The target was an ArnR1-like winged helix-turn-helix domain-containing protein, possibly a single domain of it. Its site combined helical surface, strands and neighbouring loops, and the binder was a nanobody.

Target sequence: MTRRDRLEIIYDILSIIRKHGNSILPTPLLRFSNLSTQNFNRYMDELVKKGLVREIQDESGRRYYSLTDKGFRFLEKYQKIREFIEEFGL

Starting nanobody: QVQLQESGGGLVQPGGSLRLSCAASGFSIRDYETSWVRQAPGEGREWVSSITDDDGSAYYADSVKGRFTIARDNVKNTLYLLMDSLKSDDTAVYYCARIDDRRGFISWGQGTQVTVSS

Predicted complex (target, then binder):
């Protein structure tokens, strides 16, 4: 299967953000996500609105995406679900 | 003025231990999410660990889980990273960061070099 489902895409996006310093610029995030710009923007708008991701700015004015506490908790819970499924060979 | 000063880096042998410090000024460390991020030569920044401002929950990258401990001392206003069982892959400049979620702002320290010689 070459297409990711919705939850898998969300997991991937959050994992990329966390891995890259928990502070990643939009352009690298888009590239790592393997999404079209339109789909990427739609997912990011939802993740920000639902409070899993936040936008932050540094002193130079660069704007990053970063995980909130809710985003960290989602990743941890989702990983446990994946491990549970893998335990049964699925 | 918000300032973060890292210290405690150095040269250490594989299997060794090191404690990094991040002295905070201009804010109370207990009131903000703080984190450690590292950058190895020729690579992007890699998140290491965070401690939240609400209940003080700690999160760790899989690559350091069980070896590193993030802690803060609210009296000394200092964030720590206790690193055990160091590996050559841990060689990097280590930065501390403060996130001000209300302003949507991140502040960085200058970094401290950790080198694990093989």
């Amino acid at each position: 299967m070459t297409r990711r489902d919705r939850l898998e895409i969300i997991y991937d996006i959050l994992s990329i953000i966390r891995k890259h310093g928990n502070s990643i610029l939009p352009t690298p995030l888009l590239r790592f996500s393997n999404l079209s710009t339109q789909n990427f923007n739609r997912y990011m708008d939802e993740l920000v609105k639902k409070g899993l991701v936040r936008e932050i700015q540094d002193e130079s004015g660069r704007r990053y995406y970063s995980l909130t506490d809710k985003g960290f908790r989602f990743l941890e819970k989702y990983q446990k679900i994946r491990e549970f499924i893998e335990e049964f060979g699925l | 003025q918000v300032q973060l000063q890292e210290s405690g880096g150095g040269l250490v042998q594989p299997g060794g231990s090191l404690r990094l410090s991040c002295a905070a000024s201009g804010f109370s460390i207990r009131d903000y999410e703080t984190s450690w991020v590292r950058q190895a030569p020729g690579e992007g920044r890699e998140w290491v660990s965070s401690i939240t401002d609400d209940d003080g929950s700690a999160y760790y990258a899989d690559s350091v889980k069980g070896r590193f401990t993030i802690a803060r001392d609210n009296v000394k206003n200092t964030l720590y990273l206790l690193m055990d069982s160091l590996k050559s892959d841990d060689t990097a400049v280590y930065y501390c960061a403060r996130i001000d979620d209300r302003r949507g702002f991140i502040s960085w320290g200058q970094g401290t070099q950790v080198t694990v010689s093989s």

All structures and changes in binding were computed, and none was checked by experiment. Residues are numbered sequentially along each chain, not by an antibody scheme.

In the starting model, the binder's E33 (CDR1) and D101 (CDR3) formed salt bridges with target R54. CDR3 also lay along target I56 to E59, CDR2 faced target D69, F72 and E76, and framework residues V37 and W47 met the loop around target G21. Each trial mutated the running best, initially this design.

Trial 1, T52→R + I106→R, was predicted to be strongly damaging. Binder T52 had rested against target D69, while I106 packed against target I56 and D58. The variant could not be placed reliably, leaving its contacts unknown. Either long, charged arginine may have fitted poorly where a compact side chain had been.

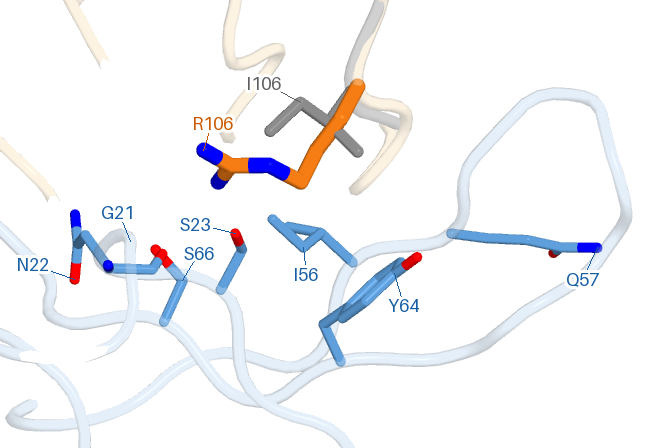
I106→R overlaid on the earlier pose near target I56, Q57 and Y64, with the old side chain gray, the new one orange and target residues blue. In every panel, a dashed line is a polar contact in that particular model; a bond that most other predictions lack is treated as absent in the text.

In trial 2, S50→D + Y59→S + I106→R was predicted to destabilize the complex greatly, again without a dependable pose. It removed the binder ring that lay against target F72 and E76 and put a charge near F72. The recurrence of I106→R cast suspicion on that mutation without isolating it.

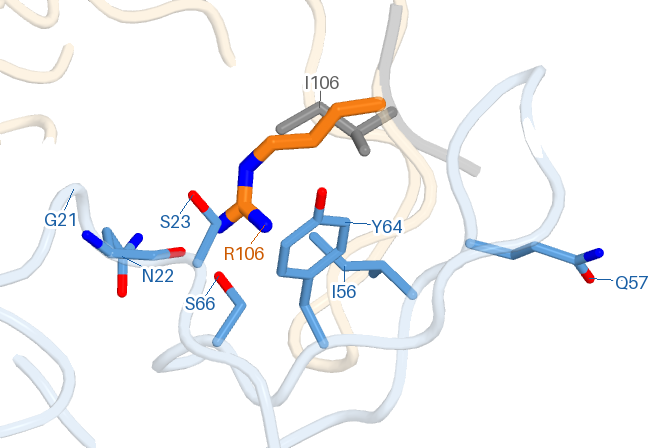
I106→R superimposed on the earlier pose, with target S23, I56 and Y64.

Trial 3, S50→T + Y59→H, was predicted to be tolerated, with no clear gain, and was not kept. Binder T50 packed against target F72, which serine had only grazed. H59 retained contact with F72 and hydrogen-bonded to target D69 and E76, suggesting that another polar ring could stand in for tyrosine.

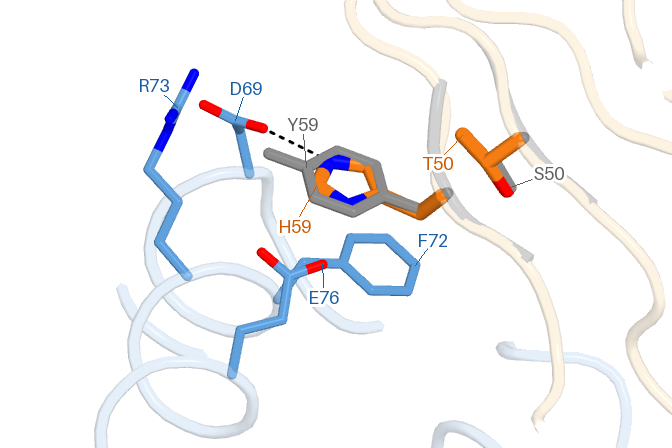
S50→T and Y59→H beside target D69, F72, R73 and E76.

Y59→F + G104→Y, in trial 4, was predicted to be damaging. Binder F59 still lay against target F72 and E76 and also reached R73, while Y104 kept the backbone hydrogen bond to target Q57. The contacts offered no clear cause, though the missing hydroxyl at 59 or the bulk at 104 may have contributed.

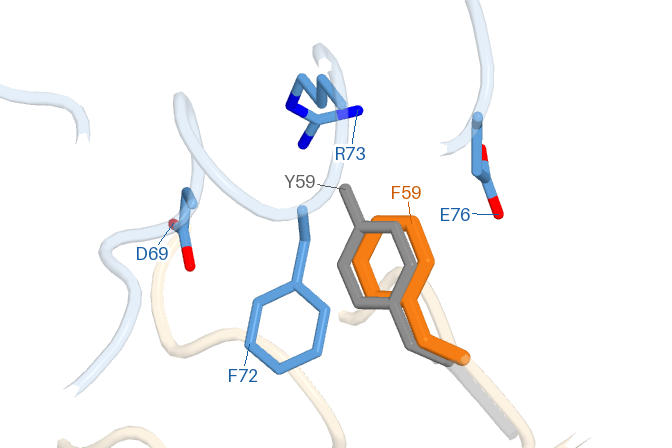
Y59→F among target D69, F72, R73 and E76.

Trial 5 combined Y59→A + G104→N and was predicted to be severely damaging. No trustworthy pose emerged. Alanine could hardly cover target F72 and E76 as tyrosine had, but an effect of asparagine on the backbone pairing with target Q57 could not be excluded.

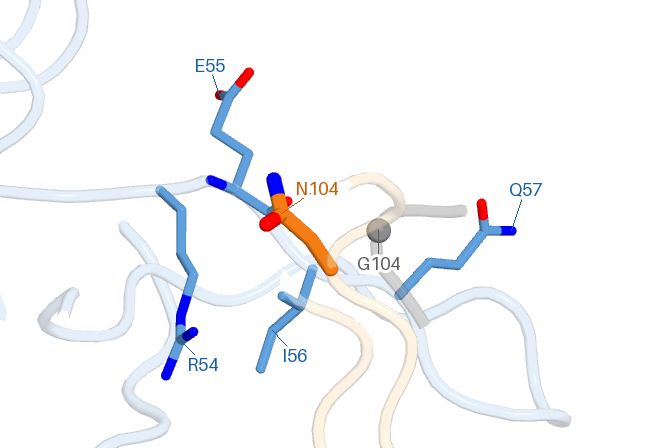
G104→N laid onto the earlier pose beside target R54, E55, I56 and Q57.

Trial 6, D54→R + A58→T + G104→A, was predicted to stabilize the complex and became the running best. Binder D54 had sat close to the like-charged target D69. Its replacement made no persistent contact, so relief of repulsion was a plausible explanation. Binder position 58 stayed out of contact and A104 preserved the backbone bond to target Q57, but the three contributions could not be separated.

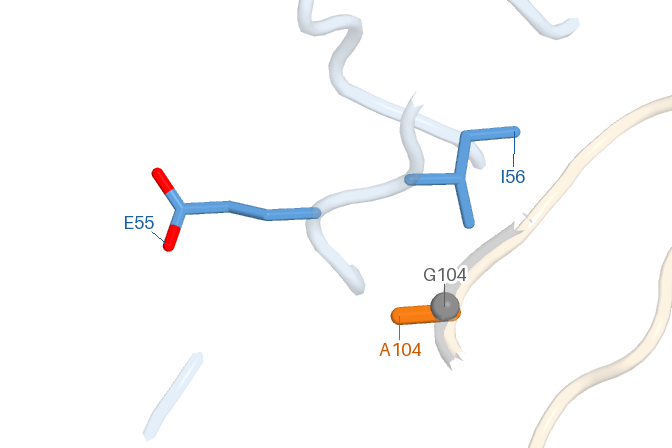
G104→A next to target E55 and I56.

In trial 7, S50→W + R54→W was predicted to be highly destabilizing. Binder W54 gained contacts with target D69 and F72, and W50 pressed against target R18, G21 and N22. However, binder V37 lost its packing against G21, and binder R45 and W47 lost backbone hydrogen bonds to target G21 and K19, respectively. The large rings apparently pried the framework away from this region.

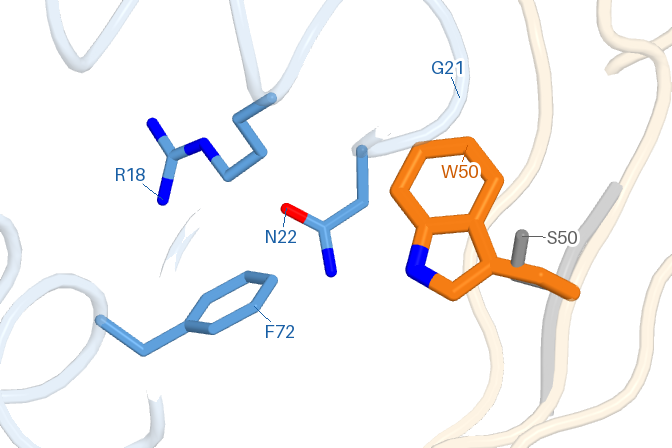
S50→W near target R18, G21, N22 and F72, with the old binder laid onto the new pose.

Trial 8, S50→L + I99→S, was predicted to do substantial damage and yielded no reliable pose. Binder I99 had packed against target R54 and I56, a contact that small, polar serine would probably fill poorly. Leucine may also have crowded the space near target F72.

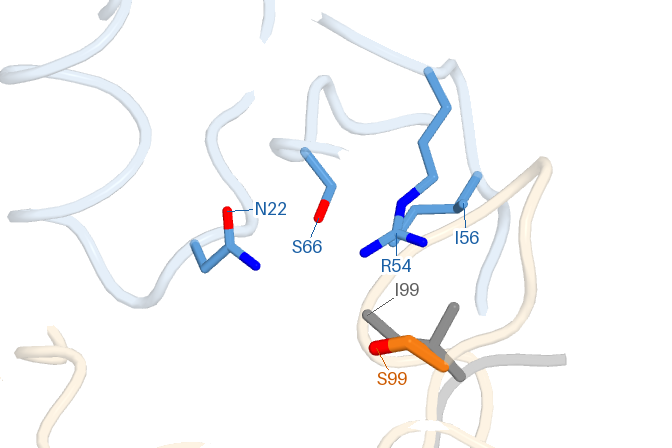
I99→S overlaid on the earlier pose, with target N22, R54, I56 and S66.

For trial 9, Y59→G + I99→F was predicted to destabilize the complex. Binder F99 maintained the packing against target R54 and I56. Glycine gave up all the contacts of Y59, which in the running best included a hydrogen bond to target D69, making that loss the likelier cause.

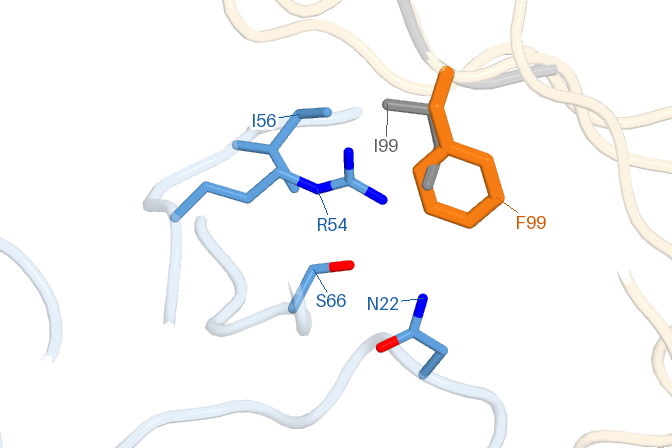
I99→F beside target R54 and I56.

Trial 10, S50→Y + F105→Y, was predicted to be damaging. Binder Y50 packed against target F72, Y105 added a hydrogen bond to the backbone of target E59, and binder R54 formed a salt bridge with target D69. Yet the backbone bond from binder R45 to target G21 disappeared, as in trial 7, suggesting that a large ring at 50 disturbed the framework's fit.

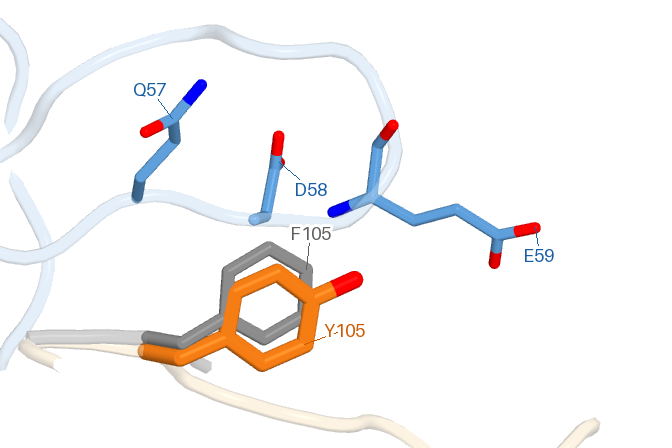
F105→Y alongside target Q57, D58 and E59.

In trial 11, T34→M + F105→Q was predicted to be roughly neutral, and the running best stood. Binder position 34 made no lasting contact in either form. Q105 only brushed target I56 and Q57, whereas phenylalanine had covered Q57 to E59, so that ring appeared dispensable.

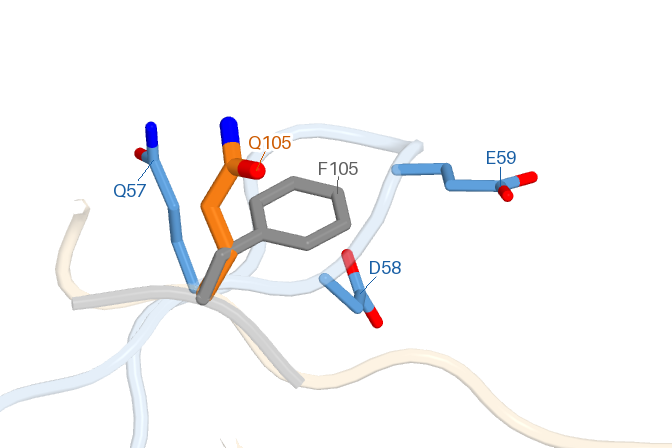
F105→Q with target Q57, D58 and E59.

Trial 12, D31→N + F105→R, was predicted to be tolerated but brought no advance and was not retained. Binder position 31 remained off the interface, and R105 touched only target Q57. The arginine formed no salt bridge with the acidic target residues D58 and E59.

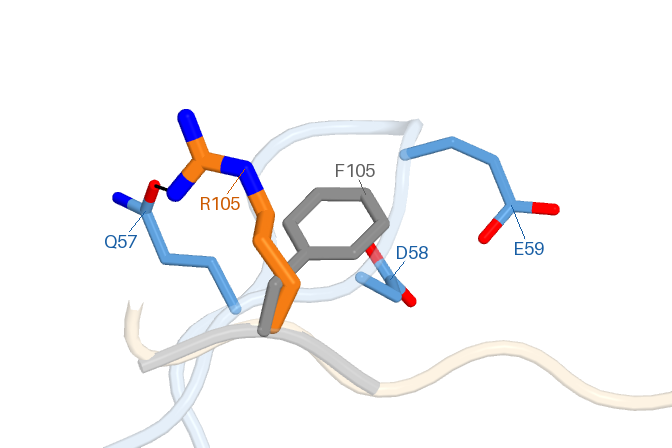
F105→R near target Q57, D58 and E59.

I99→D + F105→I, in trial 13, was predicted to destabilize the complex severely, and the variant could not be positioned with confidence. Since binder position 105 had accepted other side chains, aspartate at 99 was the stronger suspect. Even with target R54 nearby, a charge was probably a poor substitute for nonpolar packing against R54 and I56.

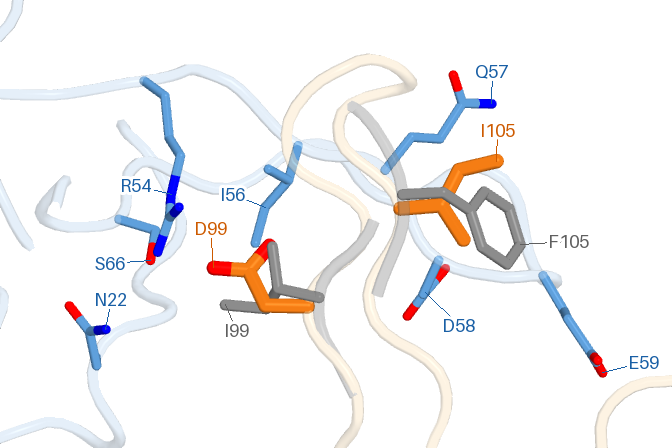
I99→D and F105→I laid onto the earlier pose, with target R54, I56, Q57, D58 and E59.

Trial 14, Y59→F + D101→Y, was predicted to be very damaging. The binder shifted, bringing F59 against target R18 and Y101 against target N22. Both salt bridges to target R54 were lost, along with the V37 and R45 contacts to target G21. Removing the charge at 101 may have released an anchor, although the tyrosine hydroxyl at 59 was lost too.

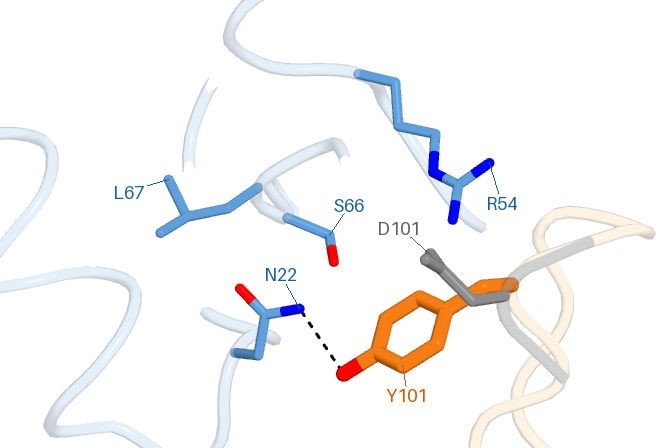
D101→Y near target N22, R54, S66 and L67, with the old binder superimposed on the new pose.

In trial 15, S57→T + F105→R was predicted to be advantageous, and both mutations were carried forward. Binder position 57 made no steady contact before or after, and R105 again touched only target Q57. Elsewhere, binder I106 reached target Y64 and W108 reached target S23, while T52 loosened from target D69. A small resettling may have helped, but the mutated residues' own contacts did not explain the difference from trial 12.

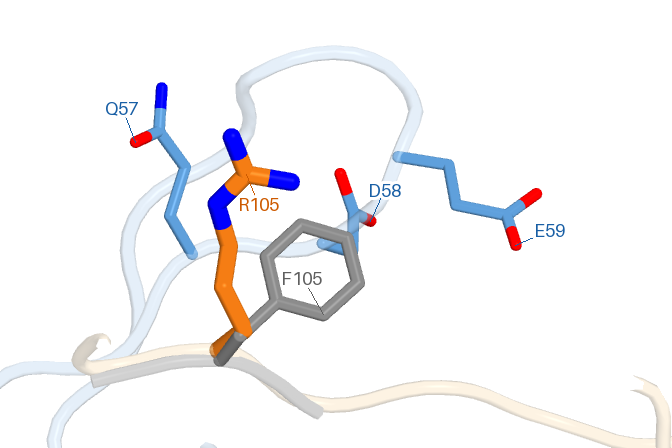
F105→R beside target Q57, D58 and E59.

Trial 16, T52→M + D53→P, was predicted to stabilize the complex and gave a new running best. Where threonine had only skimmed target D69, the longer, flexible methionine packed against both D69 and F72. Binder W108 also moved from target S23 to D58 and Y64. Position 53 stayed out of contact, but proline may have stiffened CDR2, so neither mutation could take sole credit.

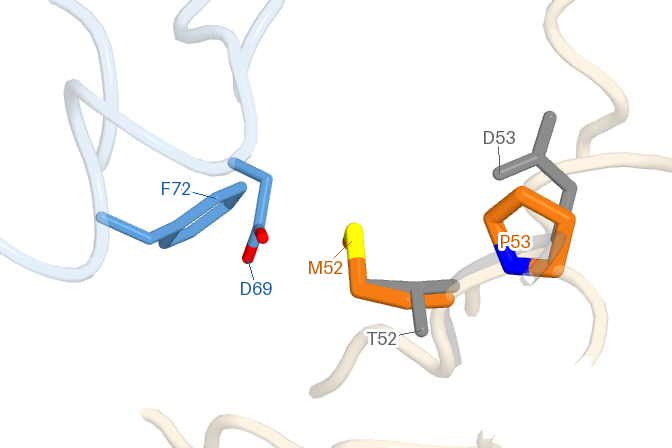
T52→M and D53→P with target D69 and F72.

In trial 17, E33→D + D101→F was predicted to be damaging. Both salt bridges to target R54 vanished: the shorter D33 apparently could not reach, and F101 carried no charge. F101 did pack against that arginine and make a backbone hydrogen bond to it, but binder I99 lost its own contact there. The new packing seemed unable to replace the paired acids.

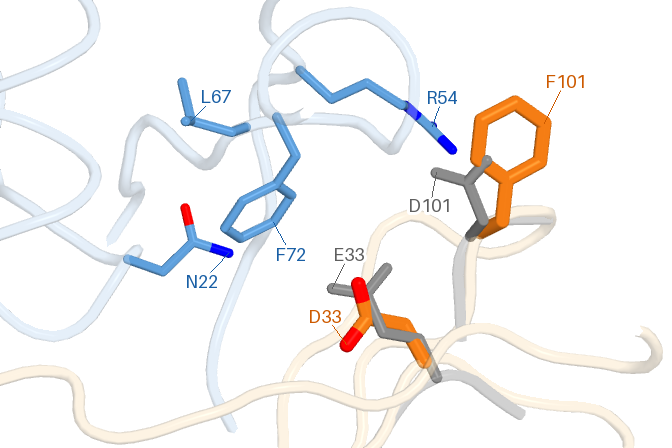
E33→D and D101→F near target N22, R54, L67 and F72.

The best design overall came from trial 16 and was predicted to bind far more favorably than the start, with a confidently modelled interface. It carried T52→M + D53→P + D54→R + S57→T + A58→T + G104→A + F105→R.

Final nanobody: QVQLQESGGGLVQPGGSLRLSCAASGFSIRDYETSWVRQAPGEGREWVSSIMPRDGTTYYADSVKGRFTIARDNVKNTLYLLMDSLKSDDTAVYYCARIDDRRARISWGQGTQVTVSS

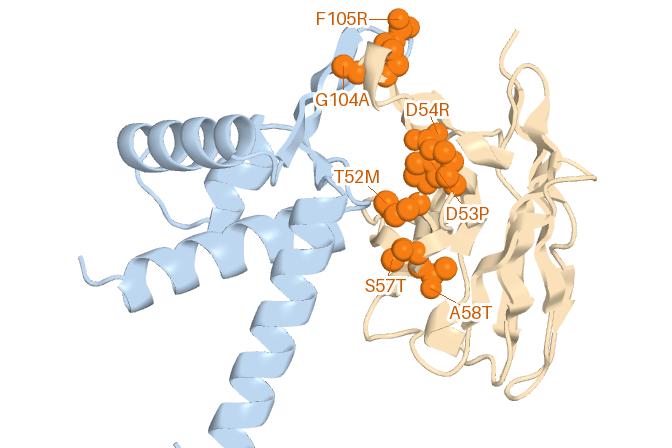
The whole final complex, with the target pale blue, the binder pale orange and side chains that differ from the start as orange spheres.

Taken together, the predictions favored a binder that held target R54 between two acids, E33 and D101, and covered target I56 with nonpolar side chains at 99 and 106. Backbone bonds from binder 104 and 106 to target Q57 completed that edge, with W108 against target D58 and Y64, while position 105 accepted varied side chains. Opposite target D69, F72 and E76, they favored a hydrogen-bonding ring at 59, methionine at 52 together with proline at 53, and probably no acid at binder 54. A small residue at 50 appeared to let framework V37, R45 and W47 stay seated around target G21. Although mutations were always tested in combination, the predictions argued against bulk at 50, small or charged polar residues at 99, arginine at 106, and loss of either the polar ring at 59 or the acid pair.